The target is dihydroorotase from Sediminicola.

Target sequence: MRTFLFAIFLFCSTNAAMAQKNDIQISKGSIYKISEPTGHTYKHIDFPRRNIIIKRGAIANYNSLVGMDIVVKELIMNADGSTTAIIARKDGRPFFRFYPTVEANLEKALAIGELKKS

Starting minibinder sequence: SIRRALRPFIERLEEALEEIRERRRRGDPYTEEEFEELIDELFEEYHEIMDEEGFDDDSEEYDELLDEIQDVLEEMENIVYQ

The two are predicted to dock like this:
Amino acid sequence: MRTFLFAIFLFCSTNAAMAQKNDIQISKGSIYKISEPTGHTYKHIDFPRRNIIIKRGAIANYNSLVGMDIVVKELIMNADGSTTAIIARKDGRPFFRFYPTVEANLEKALAIGELKKS
Amino acid sequence: SIRRALRPFIERLEEALEEIRERRRRGDPYTEEEFEELIDELFEEYHEIMDEEGFDDDSEEYDELLDEIQDVLEEMENIVYQ
């Protein structure tokens, strides 16, 4: 009967799944913290370019993002198996005065250190 | 040229930054509300200049001016939101 194997699987899967799910499982409503960009701007969080932000009427201070909490609003599975997240600030304010959400590759942003778990 | 058109604006930015610094030094810092009003006024002027001339915003000269403008704006923001 599968009950014994299911119990062993569940115990092992729970430990591995919890670790794996904590590392790679992304769901709507998940909260992360913006960390340091890997260059002059973020590689895996699609903030608008500096000149676009300025033209709209805002200050393009990417360092001001560090420490900001964000929440996953939606998830989009790409054809290549990657996931695009629609993220917003947890406090409800828009990014750079005008951008309520931006797109991010959360897996890559987490891997490179641009996002971290809260 | 775009640099000549934006020079008075950049000078205004530098004057505003010094005022923000001075108020902080004397214990009367800009409030967030005052800063937002200032930013609205500054960008209104900026947009008027850029709209009037239709400048090429792909040029290296414009990119250099953006760096100058953003450096001043970022310093203002960092002081106000400390």

All structures and outcomes here come from a predictive model rather than from measurement, and real binding may differ.

## Variant 1: Asp40

With glutamate in place of the binder's Asp40, predicted binding is essentially unchanged. Asp40, on helix 2, forms a salt bridge with the target's Arg97. The longer glutamate only grazes that arginine, and the binder's Glu36 loses its bridge to it too. New contacts from the binder's Asp57 and Tyr62 to the target's Lys55 may compensate. The starting design remains the incumbent, the best so far.

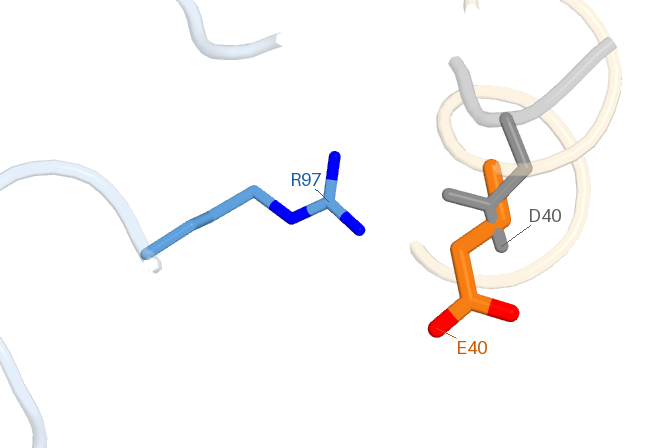
Glutamate in place of Asp40 near the target's Arg97, with the old side chain in gray, the new one in orange and target residues in blue. Each close-up shows one of several predicted models, with close polar atoms joined by dashes; only those that persist from model to model count as bonds in the text.

## Variant 2: Leu73

Tryptophan in place of Leu73 makes a poorer predicted binder. The leucine, on helix 3, rests against the target's Ile59, pairing two aliphatic side chains. The variant cannot be placed on the target with confidence, so its contacts are unknown, but the large, rigid indole may not fit the leucine's space. Leu73 stays.

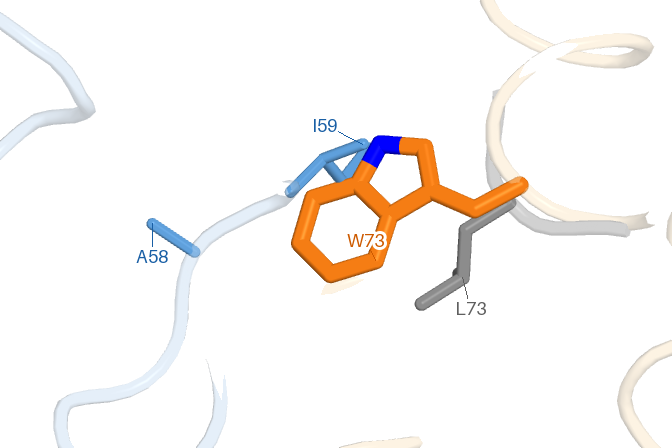
Tryptophan in place of Leu73, overlaid on the earlier pose beside the target's Ala58 and Ile59.

## Variant 3: Glu74

Aspartate in place of Glu74 reduces predicted binding. Glu74, on helix 3, lies against the target's Asn61, whereas the variant has no reliable binding position. Aspartate keeps the charge but is a methylene shorter and less favorable in a helix, so lost reach or a less stable helix could be responsible. The incumbent stands.

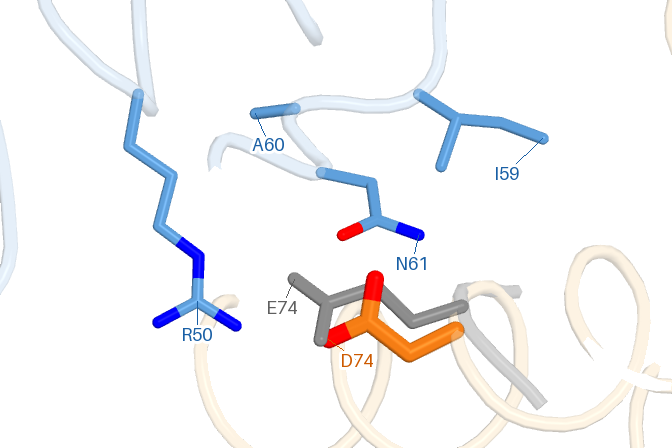
Aspartate in place of Glu74, overlaid on the earlier pose near the target's Arg50, Ile59, Ala60 and Asn61.

## Variant 4: Phe43

Predicted binding is reduced with glutamine in place of Phe43. From helix 2, the phenyl ring covers the target's Ile54, Gly57 and Ala58. Glycine and alanine leave the backbone accessible, which suits a flat ring. A flexible, polar glutamine probably covers this surface poorly, though the variant's placement is too uncertain to show it. Phe43 is kept.

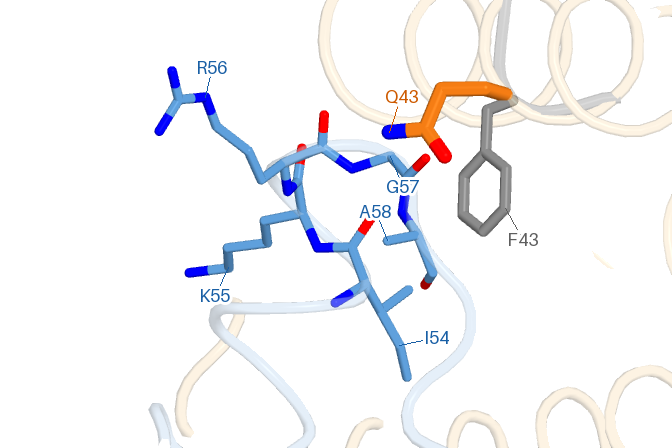
Glutamine in place of Phe43, overlaid on the earlier pose along the target's Ile54 to Ala58.

## Variant 5: Leu73

Glutamine in place of Leu73 gives a poorer predicted binder, and no dependable arrangement of the complex emerges. Glutamine is much closer to leucine in size than tryptophan is, but it would present an amide to the target's Ile59, which offers no side-chain hydrogen bonds. This suggests that the position needs nonpolar character as well as fit. The leucine remains.

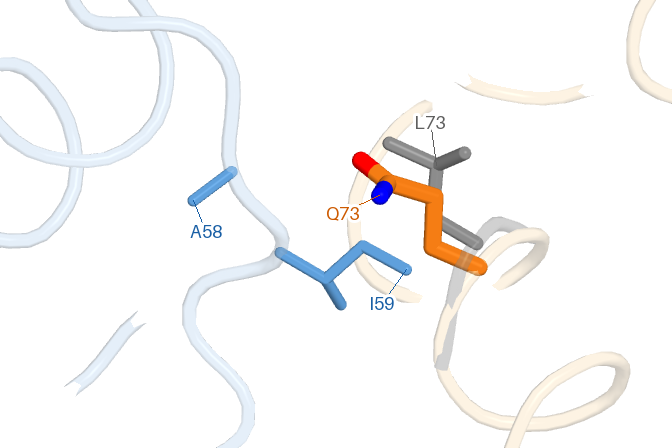
Glutamine in place of Leu73, overlaid on the earlier pose next to the target's Ala58 and Ile59.

## Variant 6: Leu66

Tyrosine in place of Leu66 leaves predicted binding about the same. On helix 3, Leu66 touches the target's Asn51 and Ile54. Tyrosine retains only the Asn51 contact, and the binder's Gln70 also slips off Ile54. The position seems to accommodate a ring without profiting from it, and the replacement is not adopted.

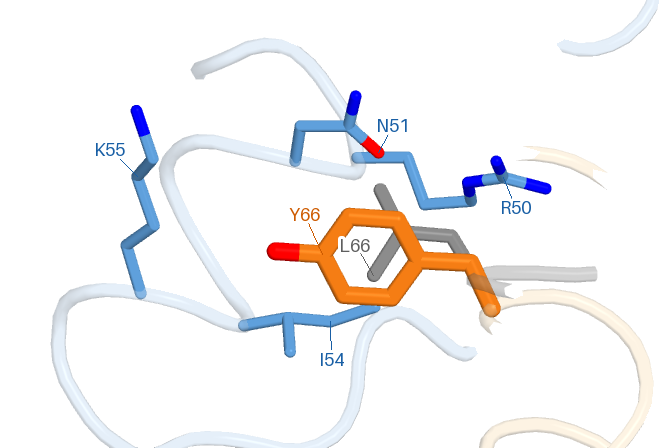
Tyrosine in place of Leu66, with the target's Arg50, Asn51, Ile54 and Lys55.

## Variant 7: Glu74

Methionine in place of Glu74 improves predicted binding. Both residues lie against the target's Asn61, and the only added contact is elsewhere, between the binder's Ile39 and the target's Arg97. The contacts therefore explain little. Plausibly, methionine preserves the reach that aspartate lacks while avoiding the cost of partly burying a charge. This variant becomes the incumbent.

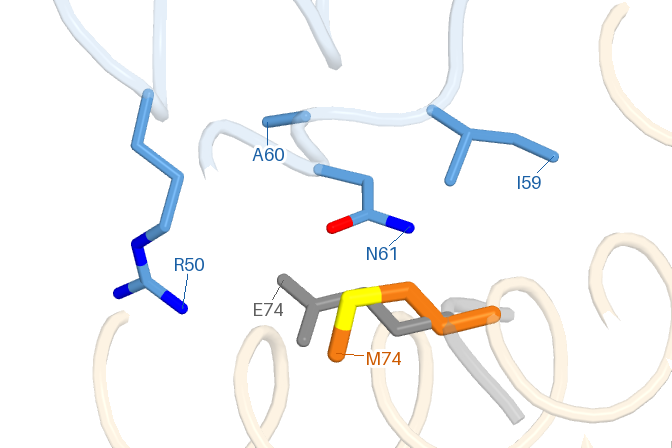
Methionine in place of Glu74, near the target's Arg50, Ile59, Ala60 and Asn61.

## Variant 8: Ile39

Predicted binding is little changed by valine in place of Ile39. The smaller residue on helix 2 still meets the target's Arg97, and the binder's His47 gains packing against the target's Lys55. Valine shares isoleucine's branched, nonpolar character, which appears to be enough here. With no clear gain, the incumbent keeps Ile39.

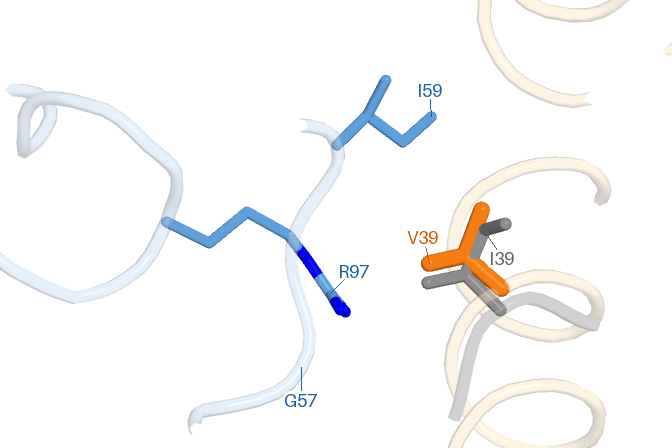
Valine in place of Ile39, with the target's Gly57, Ile59 and Arg97.

## Variant 9: Leu73

With valine in place of Leu73, predicted binding is greatly reduced. The leucine's contact with the target's Ile59 gives way to an uncertain complex. Valine is nonpolar, but it is shorter and branches next to the backbone, so it may fall short of Ile59 and sit less comfortably in the helix. Hydrophobicity alone seems insufficient, and Leu73 stays.

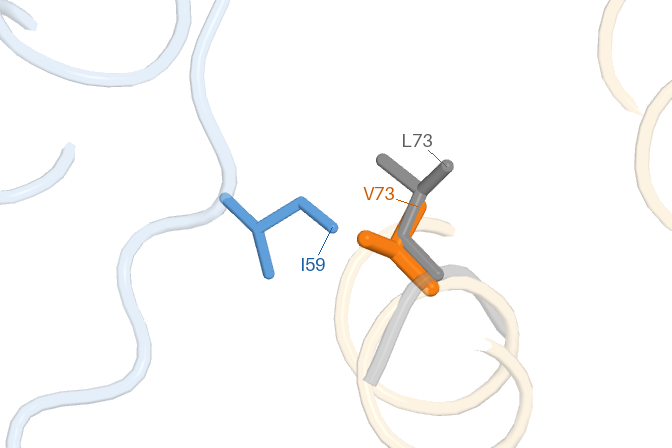
Valine in place of Leu73, overlaid on the earlier pose opposite the target's Ile59.

## Variant 10: Ile39

Histidine in place of Ile39 produces a much poorer predicted binder. The isoleucine leans on the target's Arg97, while the histidine variant finds no convincing position on the target. Since valine is tolerated, the likely problem is a polar, flat ring where a compact aliphatic group fits. The incumbent is retained.

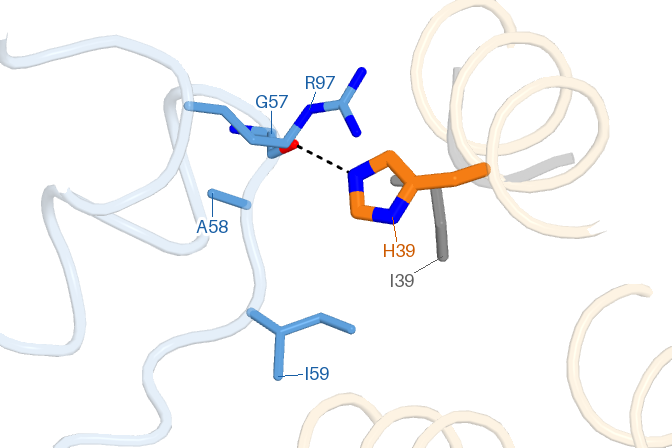
Histidine in place of Ile39, near the target's Gly57, Ala58, Ile59 and Arg97.

## Variant 11: Leu73

Tyrosine in place of Leu73 sharply reduces predicted binding, again leaving the complex poorly defined. Larger, smaller and more polar residues have now all fared worse than leucine opposite the target's Ile59. The simplest inference is a snug nonpolar site that matches leucine's shape, and Leu73 is carried forward.

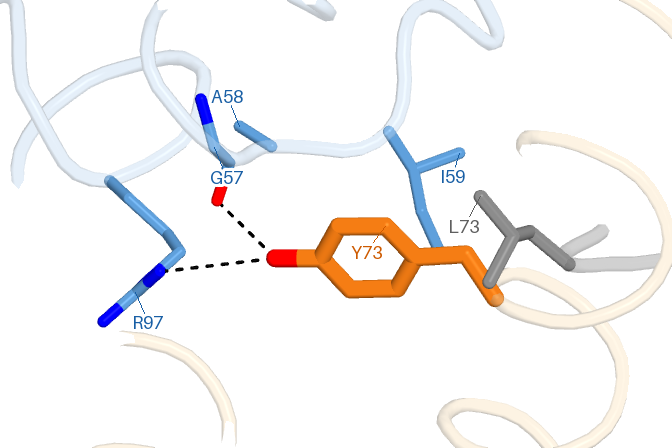
Tyrosine in place of Leu73, with the target's Gly57, Ala58, Ile59 and Arg97.

## Variant 12: Phe43

Leucine in place of Phe43 yields a far poorer predicted binder. The ring spans the target's Ile54, Gly57 and Ala58, and no trustworthy placement is found without it. Leucine is hydrophobic, so this result, together with glutamine's, suggests that the ring's breadth and flatness matter. The incumbent keeps Phe43.

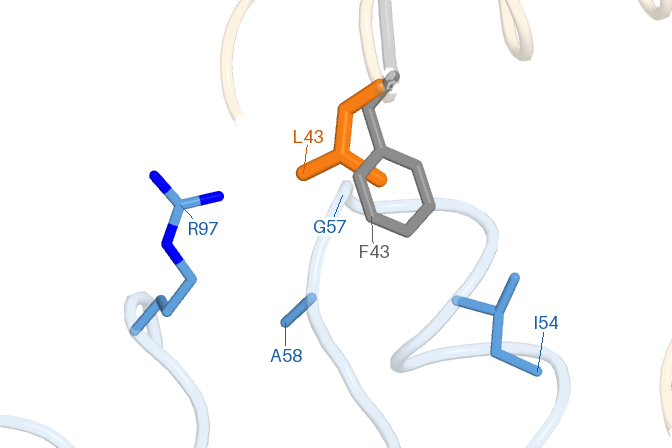
Leucine in place of Phe43, overlaid on the earlier pose by the target's Ile54, Gly57, Ala58 and Arg97.

## Variant 13: His47

Predicted binding is improved with phenylalanine in place of His47. The histidine, on helix 2, hydrogen-bonds to the backbone of the target's Lys55. Phenylalanine gives up that bond and instead lies across the target's Lys55 and Gly57. Elsewhere, the binder's Met74 reaches the target's Ile59, while Phe43 loses touch with Ile54. Nonpolar coverage may be worth more here than a hydrogen bond that water can also supply. The new incumbent carries Phe47 and Met74.

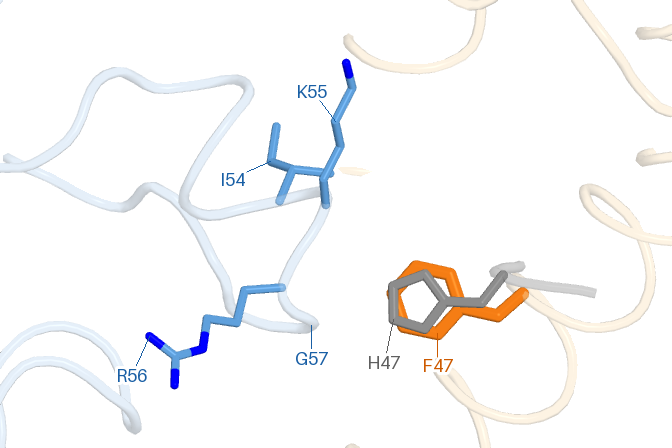
Phenylalanine in place of His47, alongside the target's Ile54, Lys55, Arg56 and Gly57.

## Variant 14: Met74

Glutamate in place of Met74, a return to the starting residue, greatly reduces predicted binding. Methionine touches the target's Ile59 and Asn61, but glutamate meets only Asn61. The binder also loses Glu32's salt bridge to the target's Arg93 and Ile39's contact with Arg97, and new packing at the target's Asn51, Ile54 and Lys55 does not make up the difference. A long, uncharged side chain appears preferable with either residue at position 47. Met74 stays.

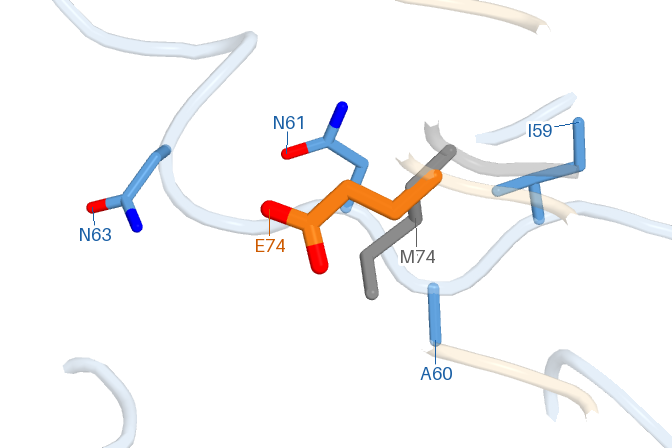
Glutamate in place of Met74, near the target's Ile59, Ala60, Asn61 and Asn63.

## Variant 15: Leu66

With tryptophan in place of Leu66, the design is a poorer predicted binder. Both side chains sit against the target's Ile54 and no other contact changes, so the contacts do not account for the decline. Given that tyrosine was tolerated earlier, the indole may simply be too bulky. Leu66 is retained.

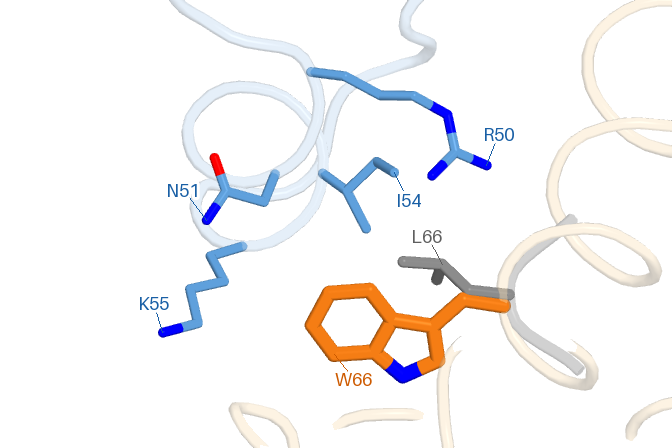
Tryptophan in place of Leu66, with the target's Arg50, Asn51, Ile54 and Lys55.

## Variant 16: Phe47

Asparagine in place of Phe47 reduces predicted binding substantially. It recovers the hydrogen bond that histidine made to the backbone of the target's Lys55, but forfeits the ring's packing on Lys55 and Gly57. The binder's Ile39 and Met74 also leave the target's Ile59, and the binder's Asp57 loses its salt bridge to Lys55. Both polar residues tried here trail phenylalanine, which supports the idea that covering this surface matters more than bonding to it. Phe47 remains.

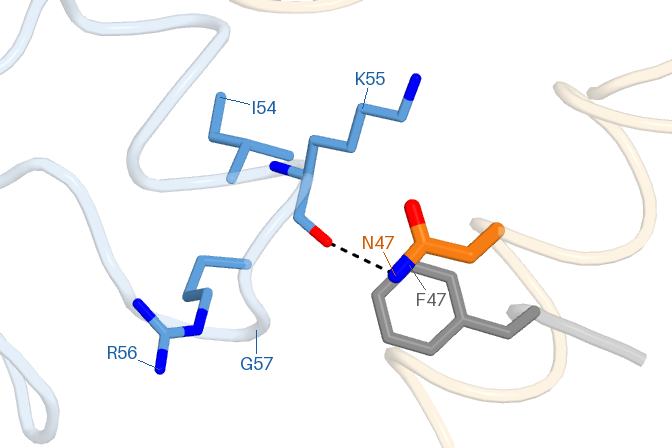
Asparagine in place of Phe47, beside the target's Ile54, Lys55, Arg56 and Gly57.

## Variant 17: Phe43

A much poorer predicted binder results from lysine in place of Phe43. In the incumbent, the ring rests on the target's Gly57 and Ala58, whereas the variant's position is unresolved. Lysine brings a positive charge toward an already basic stretch of the target. Repulsion may contribute, but the missing ring is what it shares with glutamine and leucine. Phe43 is kept.

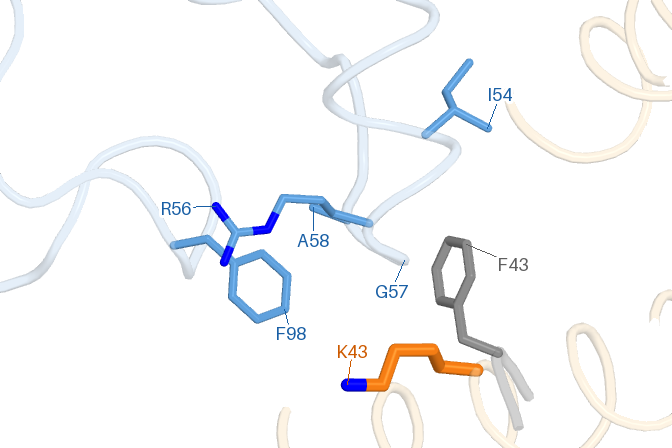
Lysine in place of Phe43, near the target's Ile54, Arg56, Gly57, Ala58 and Phe98.

## Variant 18: Tyr81

Serine in place of Tyr81 reduces predicted binding. The tyrosine, near the end of helix 3, only brushes the target's Arg93, and serine makes no consistent contact. So faint an interaction hardly explains the result, and tyrosine may instead help support the binder's own fold. The incumbent keeps it.

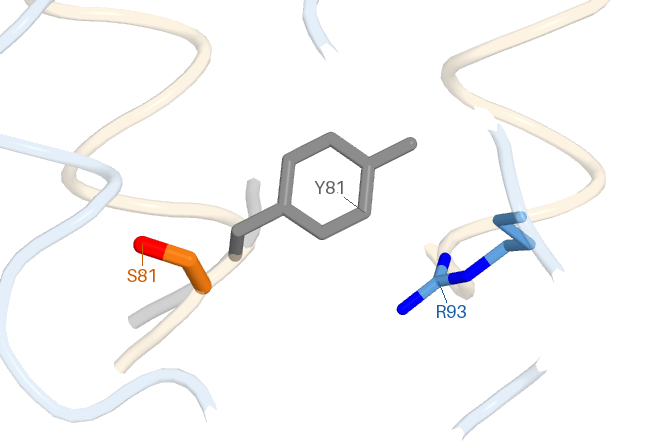
Serine in place of Tyr81, with the target's Arg93.

## Variant 19: Gln70

Asparagine in place of Gln70 makes a better predicted binder. Gln70, on helix 3, touches the target's Ile54 and hydrogen-bonds to the backbone of Ala60. The shorter asparagine keeps both interactions and also packs against Ala60, perhaps letting the helix settle closer.

Elsewhere, the binder's Phe43 regains the target's Ile54, its Tyr62 meets the target's Lys55, and its Asp57 trades a salt bridge with Lys55 for a backbone hydrogen bond. The binder's Glu32 and Ile39 lose their contacts with the target's Arg93 and Arg97, respectively, so neither seems essential. This variant becomes the incumbent.

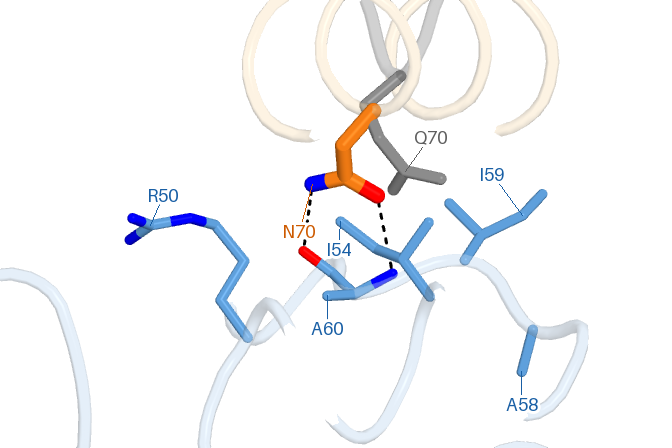
Asparagine in place of Gln70, among the target's Arg50, Ile54, Ala58, Ile59 and Ala60.

## The resulting design

The best design overall carries Phe47, Asn70 and Met74. It is a far better predicted binder than the starting design, and its interface is modelled with confidence.

Final sequence: SIRRALRPFIERLEEALEEIRERRRRGDPYTEEEFEELIDELFEEYFEIMDEEGFDDDSEEYDELLDEINDVLMEMENIVYQ

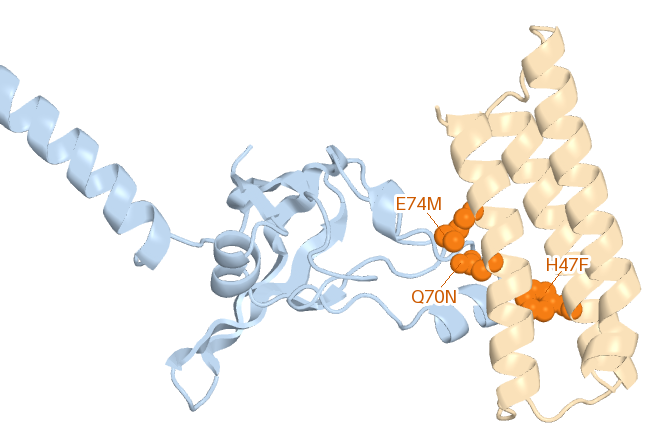
The whole final complex, with the target in pale blue, the binder in pale orange and the side chains that differ from the start as orange spheres.

## What the target favors

The predictions favor close nonpolar coverage of the target from Ile54 to Asn61, supplied by binder helices 2 and 3. The target's Ile59 is surrounded by the binder's Phe35, Ile39, Leu73 and Glu77. Leucine is preferred at position 73 over every alternative tried, while position 39 accepts isoleucine or valine. Phenylalanines at binder positions 43 and 47 cover the surface around the target's Gly57.

On helix 3, position 70 does best with a short amide that bonds to the backbone of the target's Ala60, and position 74 with a long, uncharged methionine against Ala60 and Asn61. Leucine or tyrosine serves at position 66, and Tyr81 is worth keeping despite its marginal contact.

Polar interactions surround this core. The binder's Glu36 and Asp40 pair with the target's Arg97, and its Asp67 with Arg50. The binder's Asp63 hydrogen-bonds to the target's Asn51, and its Glu77 and Asn78 to Asn61. Of these binder residues only Asp40 was varied, with little effect, so their individual importance is uncertain.

The predictions disfavor losing the ring at binder position 43, changing the size or polarity of 73, placing polar side chains at 39 or 47, putting an acid at 74, and enlarging 66 to tryptophan.